# Mutating a minibinder against a WGR domain-containing protein

The target is a WGR domain-containing protein from Rhodospirillales.

Target sequence: METQWIVLQAINGELNVYRSWRCELGRDLFGVLVVSVTFGRVARTGRTLRHAMPDEAAAARFVRHALARRAGAKKRCGASYRVVERSGFDDLPELLAA

Starting minibinder: MEKKELLKKLVKIALKILKAVAKEKGLDYKYYEKRIRKGYKTGSIADVLYAISKIIISNFSISDQASVLEKAKEQMRDYLEELRKANEEQ

Backbone model:
Amino acid sequence: METQWIVLQAINGELNVYRSWRCELGRDLFGVLVVSVTFGRVARTGRTLRHAMPDEAAAARFVRHALARRAGAKKRCGASYRVVERSGFDDLPELLAA
Amino acid sequence: MEKKELLKKLVKIALKILKAVAKEKGLDYKYYEKRIRKGYKTGSIADVLYAISKIIISNFSISDQASVLEKAKEQMRDYLEELRKANEEQ
Repeated sequence: METQWIVLQAINGELNVYRSWRCELGRDLFGVLVVSVTFGRVARTGRTLRHAMPDEAAAARFVRHALARRAGAKKRCGASYRVVERSGFDDLPELLAA
Repeated sequence: MEKKELLKKLVKIALKILKAVAKEKGLDYKYYEKRIRKGYKTGSIADVLYAISKIIISNFSISDQASVLEKAKEQMRDYLEELRKANEEQ
């Protein structure tokens, strides 16, 4: 399985919103499937949370829910997340259009 | 085997690997120990495995990393198999 990642940013300078969110799915050195989520202010290192997944279906579900939460950001913080980089996750982009 | 018991065994193996590498490389033992034990506290198998990966990548040449990794995998083989099985049920 090839490593997949997606990077989102939500920027609204008037409201001082400069959020970055990255999700990466891949196998670690031991063959364990891991979803890594990194978030924080744009241009800062941010914080990474790592989740071991039992299988690809669980990983896809986790990522789908995380993207769906990002789709509601405009109502919550005044800025929509936009995809700034992506490799993989081909069946998920429509969640961001909402 | 329960996930908690699996995690305990992985932590023991991780600390054993850390001790062996520390004898050979002069690394910062307390730094890596703290990261391994934090993975146990948070219940994160992924964080414990990540700590082991950092020990290997940071303290061995690229040519040596493959051999060290295979030895680590051998020590953890039964537990990695249990991880896959334990997550099948739900």

Every structure and outcome here comes from computational prediction, and no binding has been measured.

## p.Tyr50Glu and p.Ile52Glu

With p.Tyr50Glu and p.Ile52Glu, predicted affinity falls far below that of the starting design, which remains the running best. In binder helix 3, Tyr50 originally lies against target Arg50 and Ile52 against target Phe30. The candidate cannot be placed reliably on the target. Glutamate might pair with arginine, but it probably makes a poor substitute for these largely nonpolar surfaces.

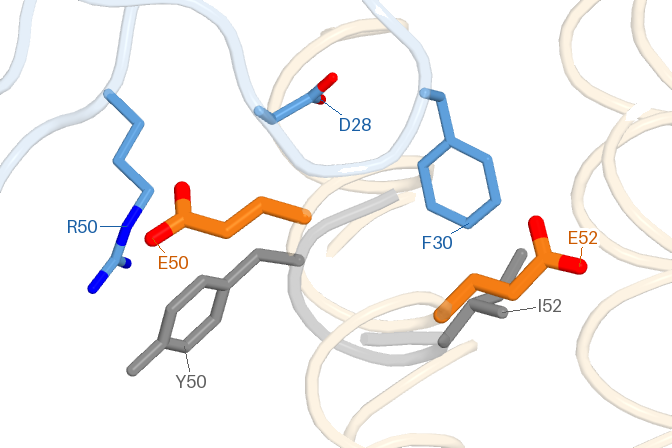
Binder p.Tyr50Glu and p.Ile52Glu are overlaid on the earlier pose near target Asp28, Phe30 and Arg50, with old side chains gray, new ones orange and target residues blue. These views use one predicted model apiece and draw its polar contacts as dashes; the text follows the consensus of the predictions, so the two can differ.

## p.Ser44Thr and p.Met76Phe

The candidate carrying p.Ser44Thr and p.Met76Phe underperforms badly in silico. Binder Ser44, in a loop, only grazes target Arg50, while Met76 in helix 4 rests against target Phe30. No dependable binding mode remains. A rigid ring may fit poorly where flexible methionine sat, though the threonine could also contribute.

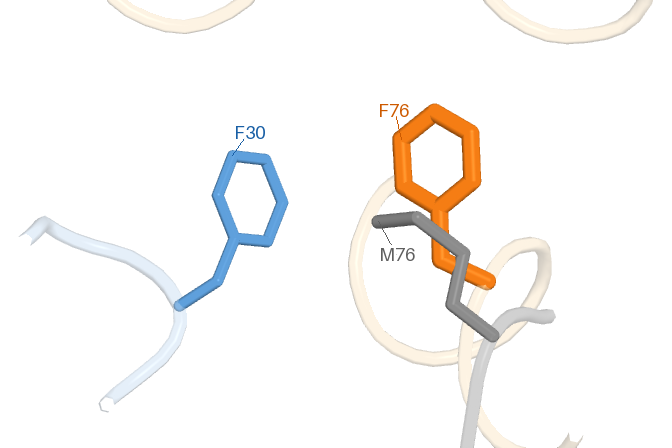
Binder p.Met76Phe is shown beside target Phe30.

## p.Ala46Tyr and p.Leu69Ser

Combining p.Ala46Tyr with p.Leu69Ser sends predicted affinity sharply down. Binder Ala46 in helix 3 nestles among target Val34, Arg50 and Ala52, and Leu69 in helix 4 covers target Leu29 and Phe30. The new complex is too uncertain to interpret. Tyrosine plausibly overfills the first site, while serine withdraws hydrophobic cover from the second.

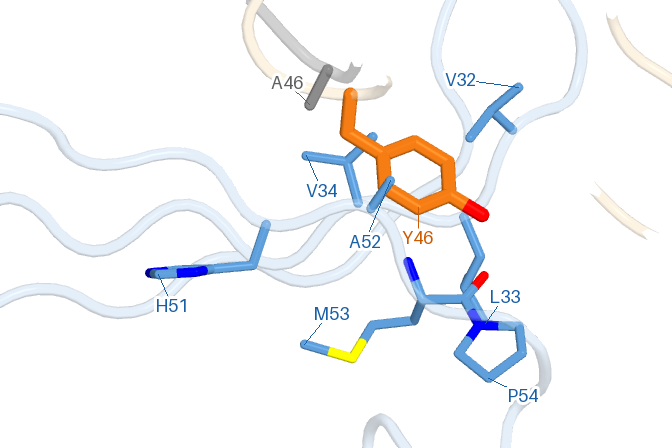
Binder p.Ala46Tyr is overlaid on the earlier pose near target Val32, Val34, His51 and Ala52.

## p.Ile52Phe and p.Ser53Trp

The mutations p.Ile52Phe and p.Ser53Trp cause a large fall in predicted affinity. Binder Ile52 and Ser53 meet the target loop at Phe30 and Leu29, respectively, and the model cannot settle on an arrangement for their replacements. Aromatic rings suit nonpolar partners in principle, but there may be no room for them here.

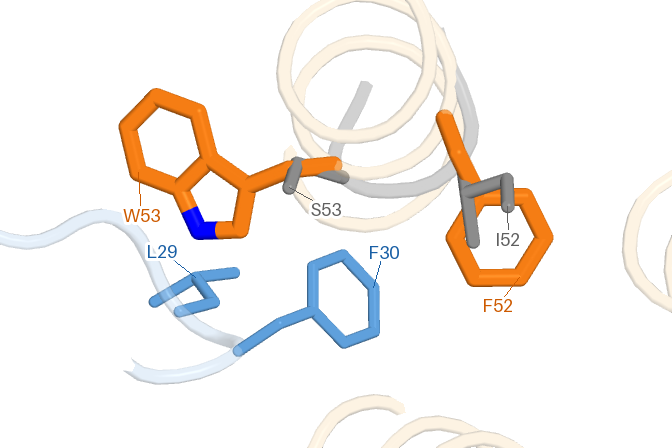
Binder p.Ile52Phe and p.Ser53Trp are overlaid on the earlier pose beside target Leu29 and Phe30.

## p.Ala46Pro and p.Ser53Ala

Together, p.Ala46Pro and p.Ser53Ala underperform the running best by a wide margin in silico. The original binder holds Ala46 against the target's strands and Ser53 against target Leu29, but this candidate has no trustworthy placement. Proline may distort the start of helix 3, while alanine loses serine's hydroxyl.

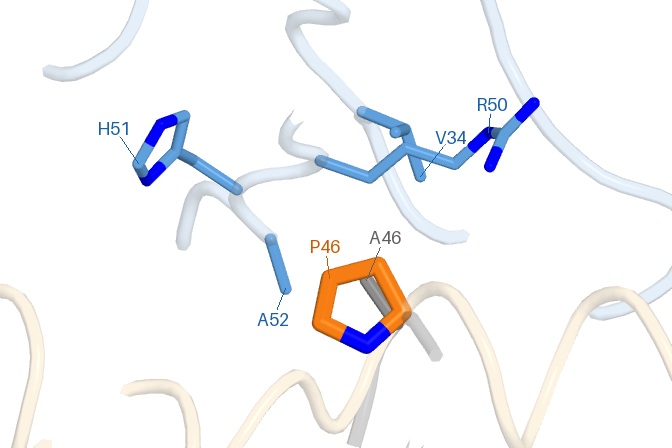
Binder p.Ala46Pro is shown with target Val34, Arg50, His51 and Ala52.

## p.Ala72Gly and p.Lys73Asp

When p.Ala72Gly joins p.Lys73Asp in helix 4, predicted affinity falls steeply. Binder Ala72 just brushes target Phe30, whereas Lys73 lies along that ring and hydrogen-bonds to the backbone of target Leu29. The candidate's position is unresolved. Aspartate lacks lysine's reach and its donor group, and glycine may loosen the helix.

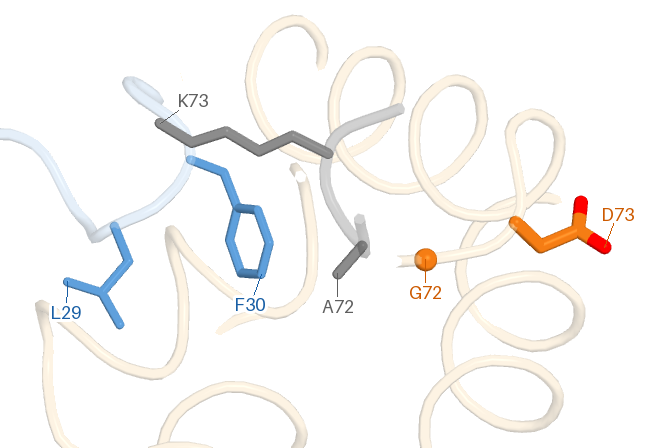
Binder p.Ala72Gly and p.Lys73Asp are overlaid on the earlier pose near target Leu29 and Phe30.

## p.Ala14Gly and p.Glu82Lys

With p.Ala14Gly and p.Glu82Lys, predicted affinity holds about level, and the starting design stays the running best. Neither binder position, in helices 1 and 4 respectively, engages the target consistently before or after mutation. That may be why even a charge reversal is tolerated.

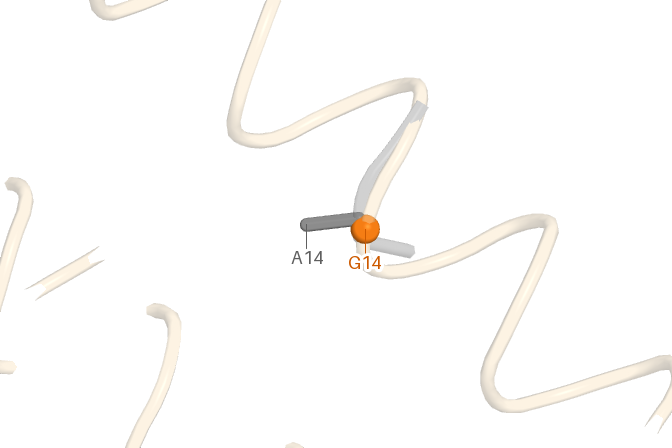
Binder p.Ala14Gly is shown with no target residue close enough to draw.

## p.Ile57Asn and p.Lys73Val

A candidate with p.Ile57Asn and p.Lys73Val heavily underperforms in silico. Binder Ile57 in helix 3 originally touches target Leu29, whose backbone accepts the hydrogen bond from Lys73. No credible complex emerges. Asparagine offers less nonpolar surface, and valine, like aspartate, cannot donate lysine's bond, so the hold on this loop probably suffers.

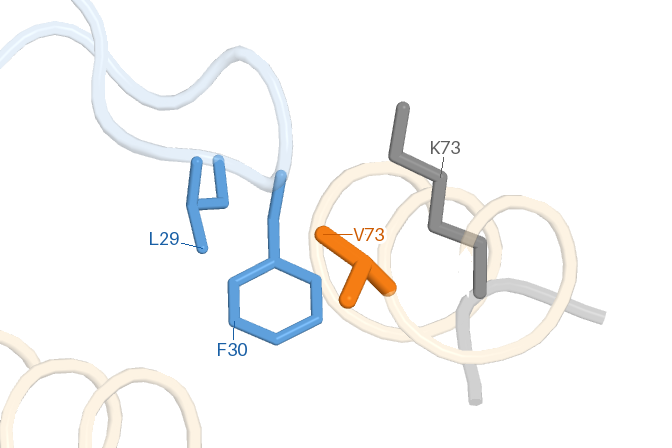
Binder p.Lys73Val is overlaid on the earlier pose beside target Leu29 and Phe30.

## p.Ser53Phe and p.Asn87Leu

Introducing p.Ser53Phe and p.Asn87Leu lowers predicted affinity greatly. Binder Ser53 sits against target Leu29, and Asn87, near the end of helix 4, against target Pro54. The model is again unsure where the binder belongs. The result echoes the tryptophan at binder position 53 and suggests crowding, although neither ring is tested alone.

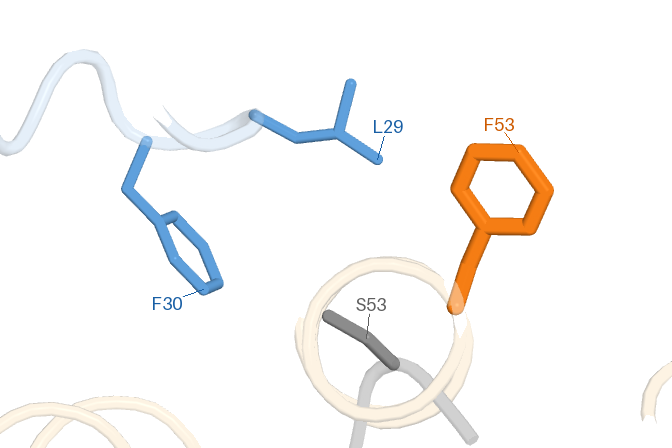
Binder p.Ser53Phe is shown near target Leu29 and Phe30.

## p.Lys8Arg and p.Ser58Asn

With p.Lys8Arg and p.Ser58Asn, predicted affinity rises, and this candidate becomes the running best. These binder positions, in helices 1 and 3, make no lasting contact with the target in either version. The contacts therefore do not explain the gain.

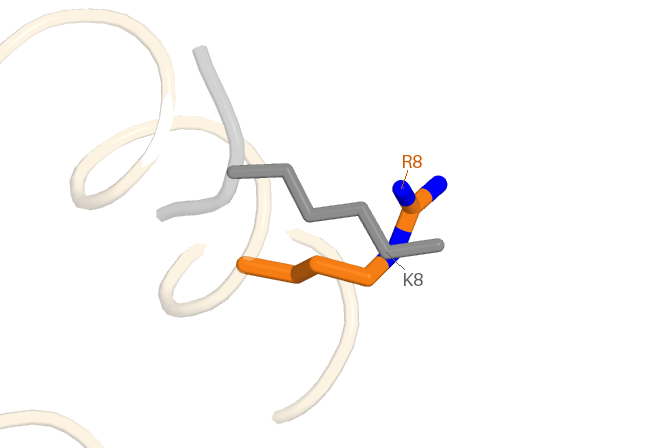
Binder p.Lys8Arg is shown with no target residue within drawing range.

## p.Asp47Asn and p.Glu89Ala

The pair p.Asp47Asn and p.Glu89Ala roughly matches the running best in silico and is not kept. Binder Asp47 in helix 3 forms a salt bridge with target Arg50, which neutral asparagine gives up. Binder position 89 stays clear of the target.

The binder also shifts: its Ala46 leaves target Val34, Arg50 and Ala52, while its Tyr50 reaches target Ala52, Met53 and Pro54. The new contacts may offset the lost ones.

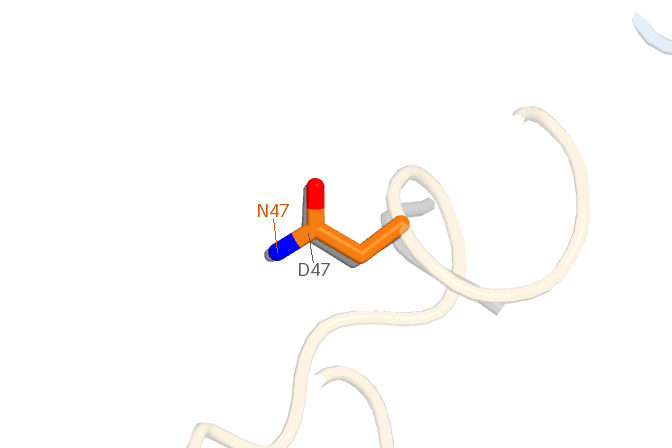
Binder p.Asp47Asn is shown with the old binder overlaid on the new pose and no target residue near enough to draw.

## p.Leu83Trp and p.Glu88Leu

Adding p.Leu83Trp and p.Glu88Leu makes predicted affinity rise sharply, giving a new running best. Neither original residue in binder helix 4 engages the target steadily. Now Trp83 spreads over target Ala52, Met53 and Pro54, and Leu88 meets target Pro54 and Asp55.

The broad indole ring and the nonpolar leucine probably bury surface that the binder had left unused. Both make new contacts, so neither can take sole credit.

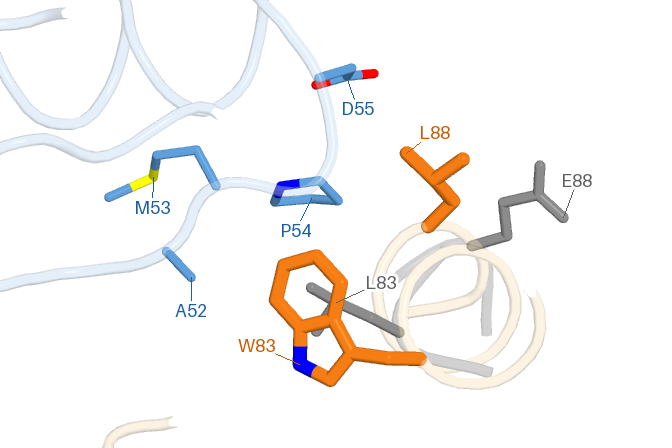
Binder p.Leu83Trp and p.Glu88Leu are shown with target Ala52, Met53, Pro54 and Asp55.

## p.Ile45Leu and p.Asn87Ala

The candidate with p.Ile45Leu and p.Asn87Ala outperforms the running best in silico and replaces it. Binder Leu45 in helix 3 retains isoleucine's contact with target Ala52, and Ala87 retains asparagine's with target Pro54. Both new residues favor helices, which may help.

Elsewhere, binder Lys73 regains its hydrogen bond to the target Leu29 backbone, which had lapsed. Binder Ser44 loses one to the target Arg50 backbone, and Trp83 slips off target Pro54. This exchange offers no clear explanation for the gain.

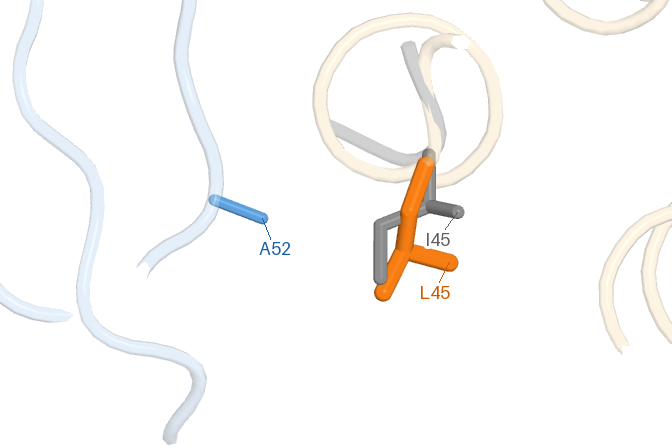
Binder p.Ile45Leu is shown beside target Ala52.

## p.Glu33Lys and p.Ser53Ala

Predicted affinity with p.Glu33Lys and p.Ser53Ala falls, so both are dropped. Binder position 33 in helix 2 remains away from the interface, Ala53 touches target Leu29 as serine did, and Trp83 recovers its contact with target Pro54. These contacts do not account for the decline. Alanine does preserve the complex here, hinting that proline was the larger problem in its earlier pairing.

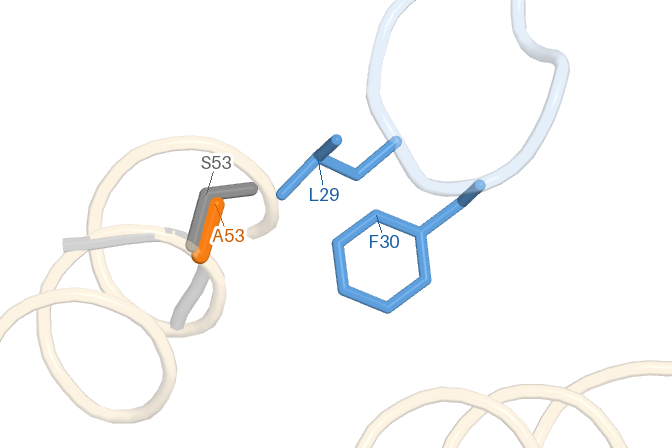
Binder p.Ser53Ala is shown near target Leu29 and Phe30.

## p.Leu49Ile and p.Leu80Lys

With p.Leu49Ile and p.Leu80Lys, the binder underperforms severely in silico. In the running best, Leu49 in helix 3 contacts target Phe30 and Val32, and Leu80 in helix 4 also meets target Val32. The candidate finds no convincing fit. Lysine would bring charge into a hydrophobic patch, and isoleucine's branching near the backbone may also disturb the packing.

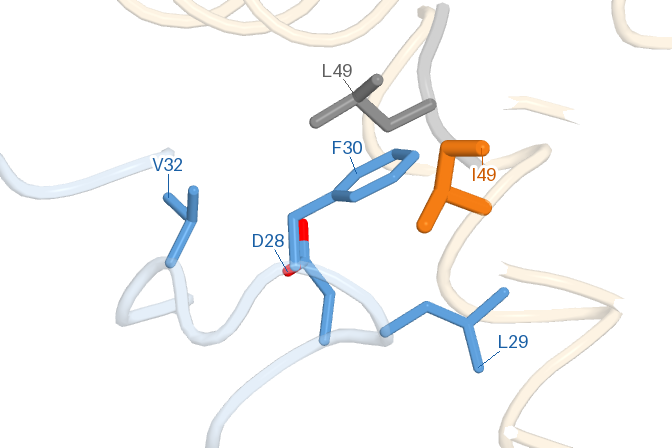
Binder p.Leu49Ile is shown with target Asp28, Leu29, Phe30 and Val32.

## p.Val11Ala and p.Asp47Asn

Pairing p.Val11Ala with p.Asp47Asn leaves predicted affinity essentially unchanged, and the running best stands. Binder position 11 in helix 1 has no regular target partner. Asn47 merely skims target Arg50 in place of the salt bridge, and binder Arg35 now lies near that like charge. The bridge appears to add little overall, perhaps because water competes for charged groups.

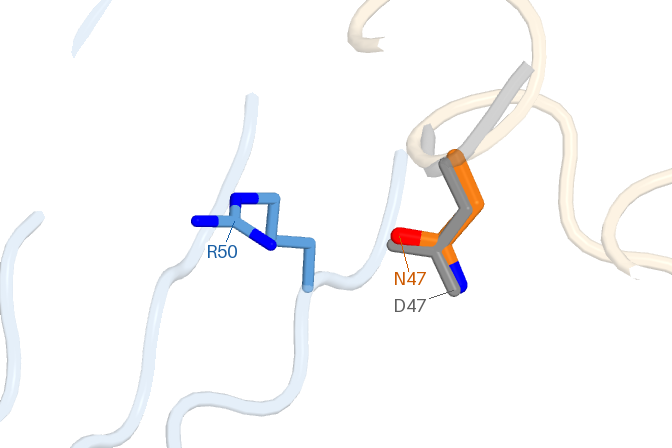
Binder p.Asp47Asn is shown beside target Arg50.

## p.Ser44Asn and p.Asp47Asn

In silico, p.Ser44Asn with p.Asp47Asn performs on a par with the running best, and neither is adopted. Binder Asn44 hydrogen-bonds to the backbone of target Arg50, a residue that serine only brushes. Meanwhile, the binder loses both the Asp47 salt bridge and the Lys73 bond to target Leu29. These polar changes may roughly cancel.

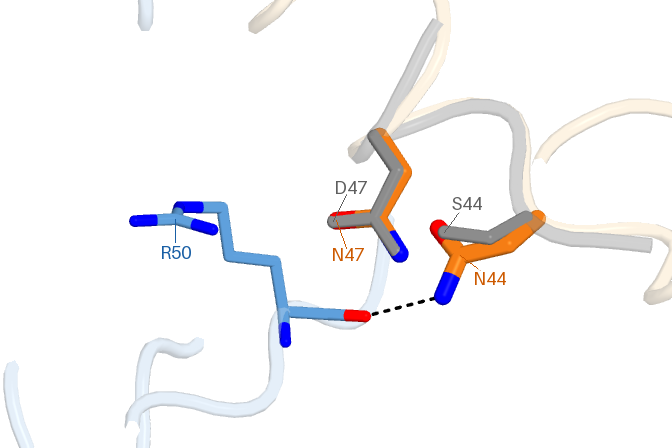
Binder p.Ser44Asn and p.Asp47Asn are shown with target Arg50.

## The resulting design and the target's preferences

The best design overall carries p.Lys8Arg, p.Ile45Leu, p.Ser58Asn, p.Leu83Trp, p.Asn87Ala and p.Glu88Leu. It far outperforms the starting design in silico, with a confidently modelled interface.

Final minibinder: MEKKELLRKLVKIALKILKAVAKEKGLDYKYYEKRIRKGYKTGSLADVLYAISKIIINNFSISDQASVLEKAKEQMRDYLEEWRKAALEQ

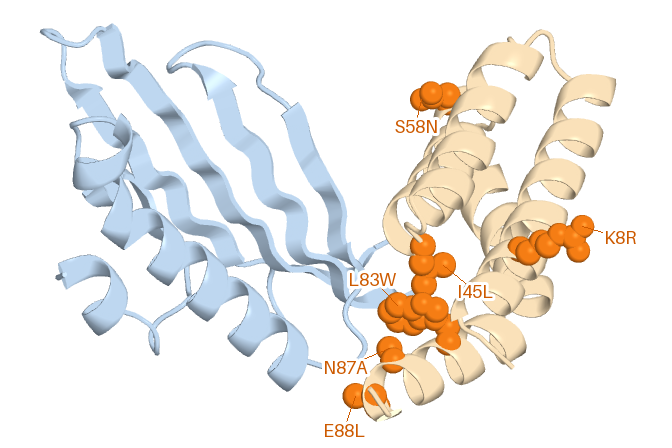
The final complex shows the target in pale blue and the binder in pale orange, with side chains that differ from the start as orange spheres.

The predictions favor close, nonpolar cover of target Leu29, Phe30 and Val32, supplied by binder Leu49, Ile52, Ile57, Leu69, Met76 and Leu80. Binder Ser53 fits beside them, and Lys73 provides a long side chain that lies on target Phe30 and can bond to the Leu29 backbone.

On the target's strands, the predictions favor a small residue at binder position 46, flanked by Leu45 against target Ala52 and Tyr50 against target Arg50. The salt bridge from binder Asp47 seems optional, since every candidate with asparagine there holds level. The largest predicted gain comes from reaching the target's Ala52 to Asp55 stretch with aromatic Trp83 and aliphatic Leu88, with binder Arg84 and Ala87 also touching target Pro54 in the final design.

Because mutations come in pairs, warnings about single positions remain inferences. The predictions argue against large rings at binder positions 46, 52, 53 and 76, proline at 46, a short replacement for Lys73, and polar or charged substitutes for the hydrophobic residues facing target Leu29, Phe30 and Val32.